# Mutations in a nanobody designed against enterobactin synthase component D

The target was enterobactin synthase component D from Shimwellia.

Target sequence: MPAFIRNVTLSPHPHQPGALCCEVHFNPAAWQDTLFSQLGILRPAHLARAVPKRLAEYLAGRYACQQILRHWGITADITSGSNREPLWPPAVAGSLSHSAERALALLIPARYGLSPGVDIEMADARTLLSIASAIATPEEQAQFSTCGLTDYHGLLLTFSAKESLFKALYPQVGRYFGCDAAALYALDMAQQQFVLQLRETLAPAAVRGTLYRGNFSLTNGGVMTSLFCAG

Starting nanobody, numbered sequentially along the chain: EVQLVESGGGLVQPGGSLRLSCAASGRTTVLFLTGWFRQAPGKGRELVASIRVIDNDTYYPDSVEGRFTISRDNAKRMVYLQMNSLRAEDTAVYYCAASETSAFEYIYQYWGQGTQVTVSS

Computed backbone of the complex, before any changes:
């Protein structure tokens, strides 16, 4: 029987000292209800009625976190808050993402005073292009050709960047906000950086006009983004 | 605020079909995660379909796979649930749900008030 965990890669974040990334490739078809206990991860009450696909994604993400925590010698469960956001142990700040059969964790020691956001995406090209206006305004989209990006990668990068910002800001904002809360302000293709600007005030330290700088990488058909906000 | 309003429920014979509709109104933000839940009397809410806008990823539990289809019309801000080959055990209140982000573990921010589906001869 193929194992549920196919591959685990633990590595330093390429742009932020002190941060670690863990990528887990997992096999949802190998799901078994005993996997939480087998991998030593607490099954949360809010997923008691969740379907196997949902459970697999949750478990793989928490397993990725566990690998980083074990590397730092930290034993702790990553639980969920009232809005189902991950609750990090006091010594750590983190972010999670999954796409297809991959889960990605990005953690940093809390002493750095940073809140991370990470996002990995692949999209159906027709669907992505059909919702371009939902992701980016015409002004934002105009930057894609100037930077040599296809509309697919430009839109996917923009969406992913906004999702990473949401994750990084959520601990201080405490509520959901969508793609229209921020604008793609600038792209630097040589340094693989993006800048987002808030269109509205979300919290006392996250006011309209605030700029957030992050990093991206493009893959064949996909994108990864990350950023760190002062928290 | 976003409001979700379901319609299309009713009484149908076993083996019949219904199409549920969910209209989104209020703030014009994009709802990147949408889904349908149902709740039979004395039972908890159960996901019966979901769709993630960015990659068109859909999910159905085994109990409805092959019989139910979720779809959307982004221009009209509508989400649909086509229910075919209905059975008595499909009798429930059906709820539309949505979120402005798909970042947190398939969690839904907004919920409709529900529409009753009754499968009875």
């Amino acid at each position: 029987m193929p194992a549920f965990i196919r591959n685990v890669t633990l590595s330093p974040h390429p742009h932020q000292p002190g941060a670690l990334c863990c990528e887990v490739h997992f096999n949802p078809a190998a799901w078994q209800d005993t996997l939480f206990s087998q991998l030593g991860i607490l099954r949360p009450a809010h997923l008691a009625r969740a379907v196997p696909k949902r459970l697999a994604e949750y478990l793989a993400g928490r397993y990725a976190c566990q690998q980083i925590l074990r590397h730092w010698g930290i034993t702790a469960d990553i639980t969920s808050g009232s809005n189902r956001e991950p609750l990090w142990p006091p010594a750590v700040a983190g972010s999670l993402s999954h796409s297809a059969e991959r889960a990605l964790a990005l953690l940093i020691p809390a002493r750095y005073g940073l809140s991370p956001g990470v996002d990995i995406e692949m999209a159906d090209a027709r669907t992505l292009l059909s919702i371009a206006s939902a992701i980016a305004t015409p002004e934002e989209q105009a930057q894609f050709s100037t930077c040599g990006l296809t509309d697919y990668h430009g839109l996917l990068l923009t969406f992913s960047a906004k999702e990473s910002l949401f994750k990084a800001l959520y601990p201080q904002v405490g509520r959901y906000f969508g793609c229209d809360a921020a604008a793609l302000y600038a792209l630097d293709m040589a340094q693989q950086q993006f800048v987002l600007q808030l269109r509205e005030t979300l919290a006392p330290a996250a006011v309209r006009g605030t700029l957030y700088r992050g990093n991206f990488s493009l893959t064949n058909g996909g994108v990864m983004t990350s950023l760190f906000c002062a928290g | 605020e976003v409001q979700l309003v379901e319609s299309g429920g009713g009484l149908v014979q076993p083996g019949g079909s219904l199409r549920l509709s969910c209209a989104a109104s209020g703030r014009t933000t994009v709802l990147f995660l949408t889904g349908w839940f149902r709740q039979a009397p004395g039972k908890g809410r159960e996901l019966v379909a979901s769709i993630r806008v960015i990659d068109n990823d859909t999910y159905y539990p085994d109990s409805v796979e092959g019989r139910f289809t979720i779809s959307r019309d982004n221009a009209k801000r509508m989400v649909y649930l086509q229910m075919n080959s209905l059975r008595a055990e499909d009798t429930a209140v059906y709820y539309c749900a949505a979120s402005e982000t798909s970042a947190f573990e398939y969690i839904y921010q907004y919920w409709g008030q529900g529409t009753q589906v009754t499968v009875s001869s």

All structures and effects on binding were computed, and none was tested experimentally.

## Trial 1: I54K+D55G+T101K

I54K+D55G+T101K appeared highly detrimental to predicted binding. In the starting design, which remained the parent, Ile54 in CDR2 lay against target Leu128 and Phe159, while Asp55 made little contact. Thr101 in CDR3 hydrogen-bonded to target Glu163 and touched Phe166 and Tyr176. The variant could not be placed reliably. Lysines may have been poorly suited to these largely nonpolar sites, but no mutation was isolated.

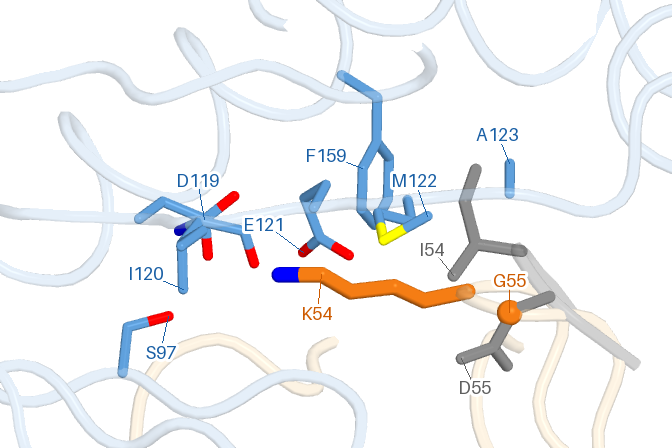
I54K+D55G overlaid on the parent's pose, with old side chains gray, new ones orange and target residues, including Glu121, Met122 and Phe159, blue. Only one of the repeated predictions is pictured each time, with dashes for its possible hydrogen bonds; the text goes by what most predictions agree on, which may be fewer bonds.

## Trial 2: N56L

Carrying N56L, the nanobody was predicted to bind more strongly than the parent. Asn56 in CDR2 had only grazed target Thr127, whereas leucine rested against target Asp124. Binder Phe32 and Tyr59 also gained contacts with target Ile131 and Arg54, respectively. This variant became the parent.

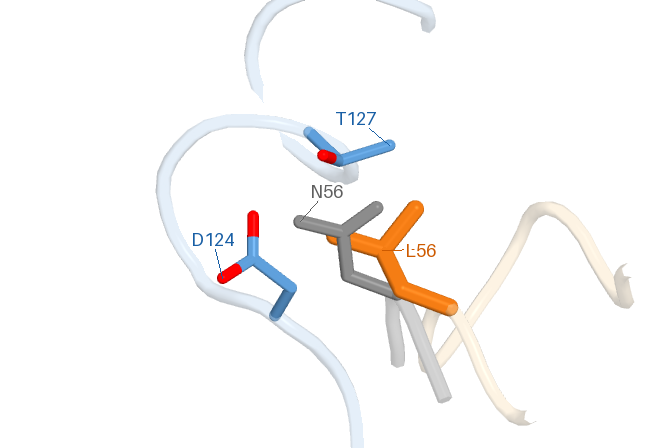
N56L beside target Asp124 and Thr127.

## Trial 3: V53A

In terms of predicted binding, V53A was neither a gain nor a loss, and it was not kept. Shortening this CDR2 side chain removed most of its contact with target Ile131, suggesting that the contact was dispensable. Binder Leu56 switched from target Asp124 to Thr127.

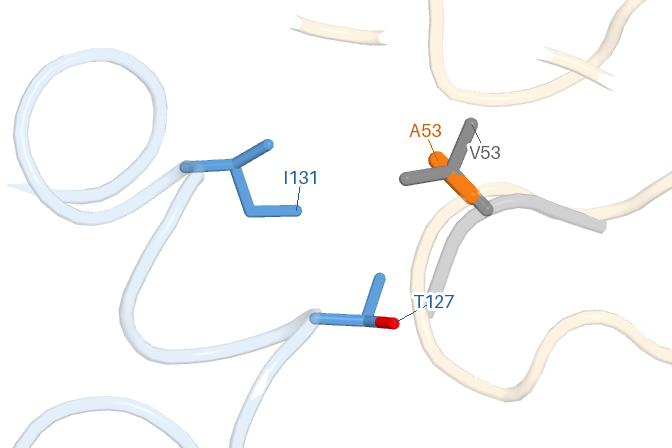
V53A beside target Thr127 and Ile131.

## Trial 4: D57L+I107Y+Q109V

Modeled binding after D57L+I107Y+Q109V remained comparable, and the parent was retained. Leu57 in CDR2 gave up a salt bridge to target Lys53. In CDR3, Tyr107 preserved the isoleucine's packing and added a hydrogen bond to target Asn83, while Val109 still met target Tyr176. Gains and losses may have canceled.

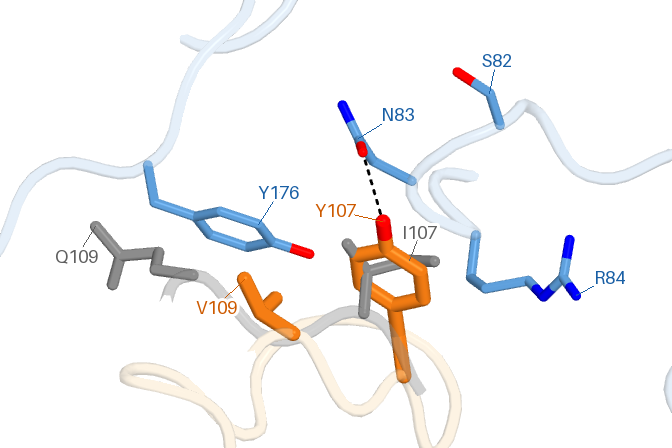
I107Y+Q109V near target Asn83, Arg84 and Tyr176.

## Trial 5: L56G

L56G appeared inconsequential for predicted binding, and Leu56 stayed. Glycine lost the contact with target Asp124 and formed no stable replacement. The earlier benefit of N56L may therefore have owed more to removing asparagine than to leucine's packing.

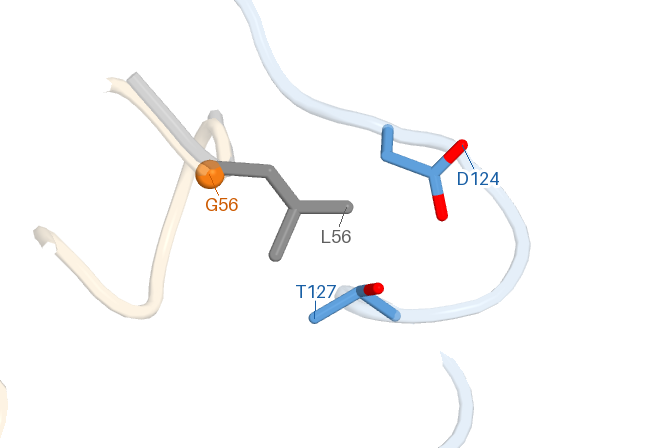
L56G beside target Asp124 and Thr127.

## Trial 6: S50D

With S50D, the nanobody was expected to bind much like the parent, which was kept. Ser50 in CDR2 had no persistent target contact, whereas aspartate formed a salt bridge with target Arg54. The cost of desolvating the charges may have offset their attraction.

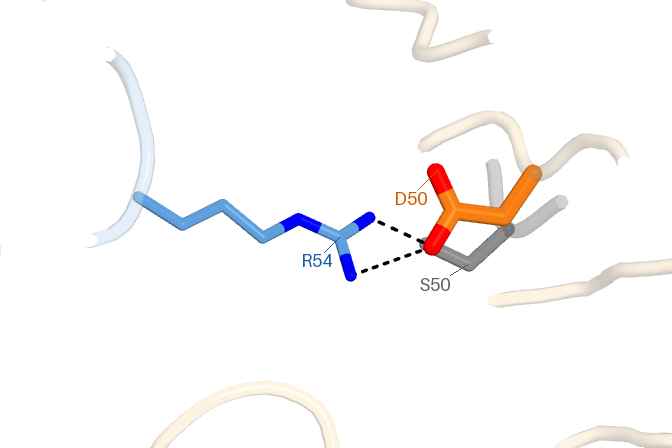
S50D beside target Arg54.

## Trial 7: Y106D

For computed binding, Y106D was neither an advance nor a setback, and it was not adopted. Tyr106 in CDR3 had leaned on target Arg54. Aspartate paired with that arginine's charge and touched target His46 and Arg84, so this basic patch seemed to accept either an aromatic or an acidic partner.

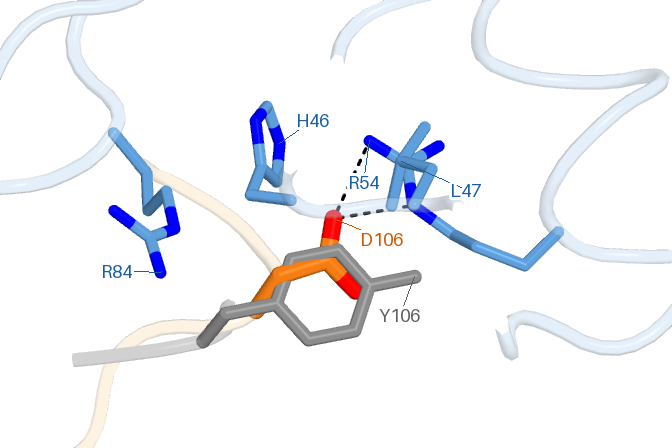
Y106D among target His46, Arg54 and Arg84.

## Trial 8: F32W+R52E+E105F

Predicted binding deteriorated after F32W+R52E+E105F, and the parent stood. Phe32 in CDR1 had nestled among target Ile131, Ile135, Phe159 and Cys179, but tryptophan only brushed Phe159. Reversing the charge of binder Arg52 removed its salt bridge to target Glu121. Phe105 in CDR3 replaced a likely repulsion from target Glu57 with packing against Glu57, Tyr58 and His98. The individual effects were not separated.

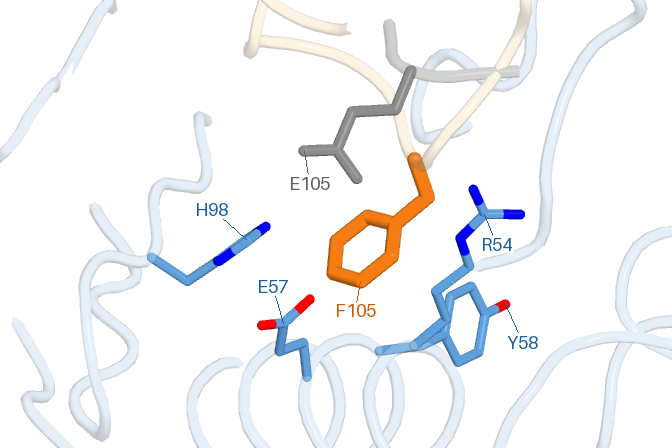
E105F among target Glu57, Tyr58 and His98.

## Trial 9: D57Y

D57Y appeared neutral for modeled binding and was set aside. This CDR2 position traded its salt bridge with target Lys53 for packing against Lys53 and Glu57. A hydrogen bond also replaced the like-charge pairing with target Glu57, perhaps making the exchange an even one.

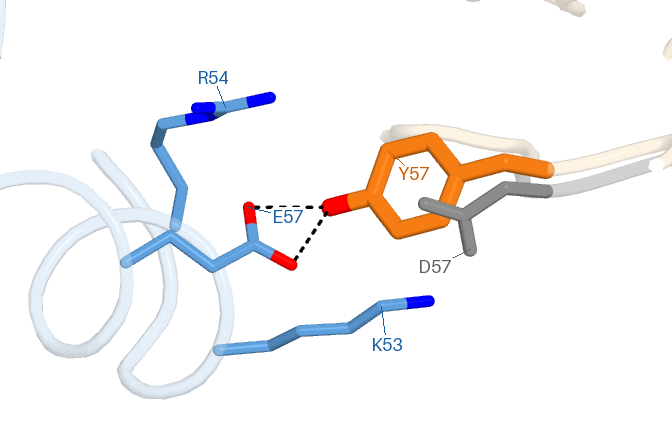
D57Y near target Lys53, Arg54 and Glu57.

## Trial 10: S50Y+D55G+Y106F

Carrying S50Y+D55G+Y106F, the nanobody was predicted to bind about as well as the parent, which was retained. Binder Tyr50, like serine, found no lasting partner, and Gly55 removed a negative charge near target Glu121. Binder Phe106 still met target Arg54 and also reached Arg84, suggesting that the hydroxyl was not essential in this background.

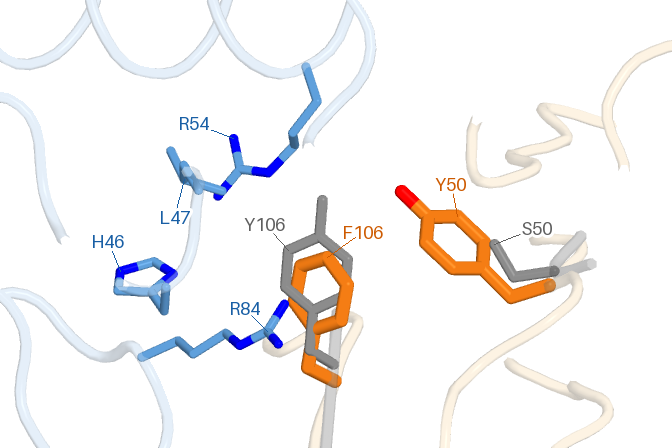
S50Y+Y106F near target Arg54 and Arg84.

## Trial 11: V30F

In terms of predicted binding, V30F was an improvement over the parent and was carried forward. Val30 in CDR1 had contacted only target Ala134, whereas phenylalanine spanned Ile131 and Ala134. The larger ring probably covered this hydrophobic helical surface better, although binder Phe32 lost its own contact with target Ile131.

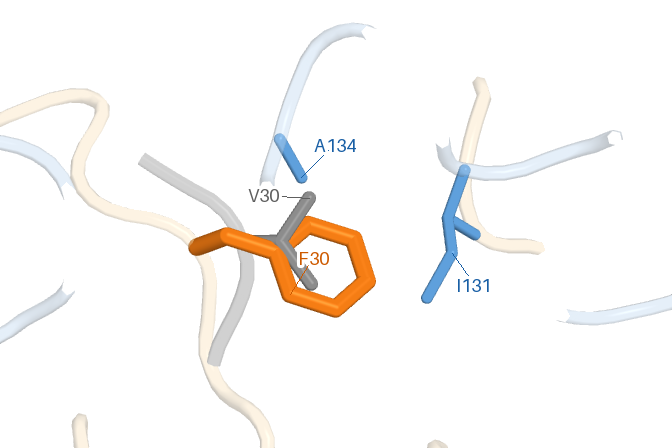
V30F beside target Ile131 and Ala134.

## Trial 12: E100Q+I107L+Q109E

Computed binding improved after E100Q+I107L+Q109E, and this CDR3 variant became the parent. Binder Glu100 had hydrogen-bonded to the backbone of target Gly178 but sat near the like-charged Asp180. Neutral glutamine lay against target Phe177 and Gly178. Binder Leu107 lost contact with target Arg84 but gained a backbone hydrogen bond to target Tyr176, which binder residue 109 still touched.

New backbone hydrogen bonds also linked binder Thr58 and Ser102 to target Lys53 and Glu163, respectively. Charge relief and better loop seating were plausible causes, though no single mutation could be credited.

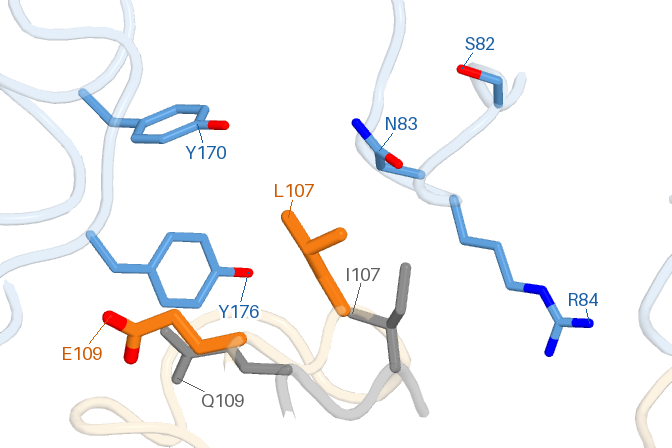
I107L+Q109E near target Asn83, Arg84 and Tyr176.

## Trial 13: R52G+S99A+S102W

R52G+S99A+S102W appeared severely detrimental to predicted binding and was discarded. Gly52 in CDR2 lost the salt bridge to target Glu121. In CDR3, Ala99 no longer reached target Tyr176, and Trp102 lost the serine's hydrogen bonds to target Glu163. The nanobody shifted on the target, possibly because tryptophan did not fit a site suited to a small polar residue, although any of the mutations could have contributed.

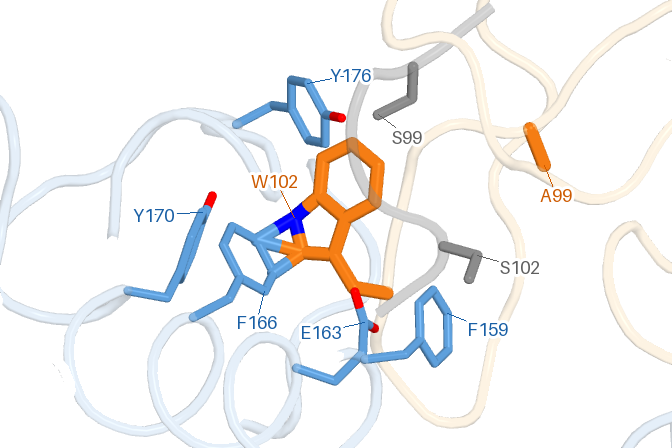
S99A+S102W near target Glu163, Phe166 and Tyr176.

## Trial 14: I54Q

With I54Q, the nanobody was predicted to bind far more weakly than the parent, so Ile54 stayed. Glutamine preserved the backbone hydrogen bond with target Asp124 and the contact with Phe159, but lost Leu128. It hydrogen-bonded to target Glu121, whose salt bridge to binder Arg52 disappeared. A polar group here probably both sacrificed hydrophobic packing and disturbed the neighboring charge pair.

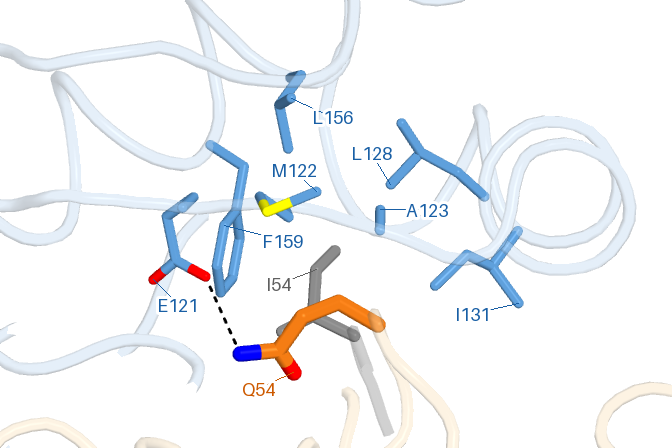
I54Q among target Glu121, Leu128 and Phe159.

## Trial 15: F32W

For modeled binding, F32W was a step backward and was not kept. Tryptophan retained this CDR1 position's contacts with target Ala134, Ile135, Phe159 and Cys179, and added Ile131. However, binder Ile54, Thr58 and Ser99 lost their respective interactions with target Leu128, Lys53 and Tyr176. The bulkier ring may have unsettled the other loops.

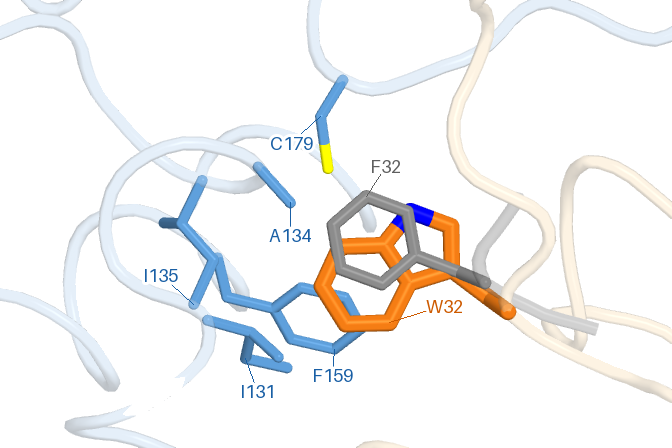
F32W among target Ile131, Ala134, Ile135, Phe159 and Cys179.

## Trial 16: Y59T

Predicted binding after Y59T remained comparable, and the parent was retained. Threonine in CDR2 replaced the tyrosine's packing against target Arg54 with a hydrogen bond. Binder Asp57 gained a salt bridge to that arginine, while binder Ser102 lost its hydrogen bonds to target Glu163, changes that may have balanced.

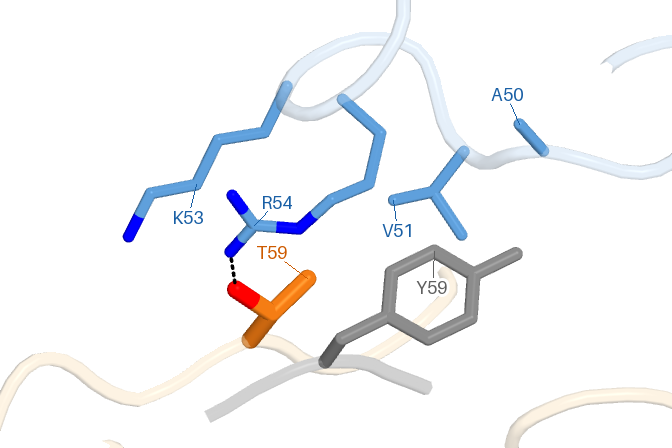
Y59T near target Val51, Lys53 and Arg54.

## The resulting design and the target's preferences

The best design carried V30F+N56L+E100Q+I107L+Q109E. It was predicted to bind far better than the starting nanobody, and its interface was modeled with confidence.

Final sequence: EVQLVESGGGLVQPGGSLRLSCAASGRTTFLFLTGWFRQAPGKGRELVASIRVIDLDTYYPDSVEGRFTISRDNAKRMVYLQMNSLRAEDTAVYYCAASQTSAFEYLYEYWGQGTQVTVSS

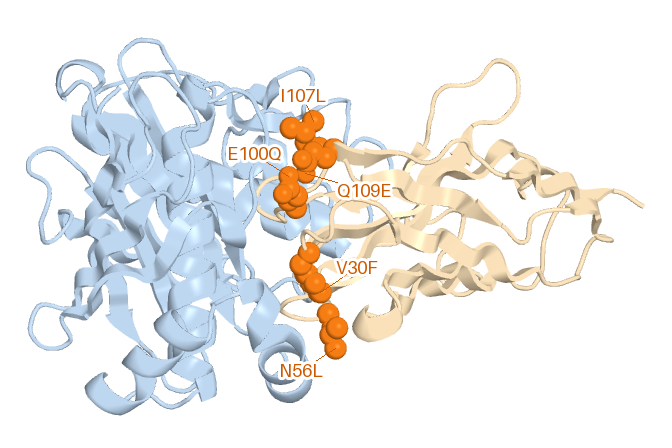
The final complex, with the target pale blue, the binder pale orange and side chains that differ from the start as orange spheres.

The predictions favored hydrophobic binder residues against the target's helices: Phe30 over Ile131 and Ala134, Phe32 against Ile135, Phe159 and Cys179, and Ile54 against Leu128 and Phe159. Every modeled loss of the salt bridge from binder Arg52 to target Glu121 accompanied weaker predicted binding, although Arg52 was never mutated alone.

In CDR3, the favored design placed small residues at 101–103, hydrogen-bonded to target Glu163, and the unvaried Phe104 against target Phe166, Tyr170 and Tyr176. Binder Gln100, Leu107 and Glu109 were favored as a set around target Tyr176–Gly178. Leucine or glycine served at binder position 56, while positions 50, 53, 57, 59 and 106 tolerated the substitutions tried.

The predictions argued against a polar residue at binder position 54 and tryptophan at 32 and, from combined mutations only, against lysine at 101 and tryptophan at 102. An added contact or salt bridge did not in itself ensure better predicted binding.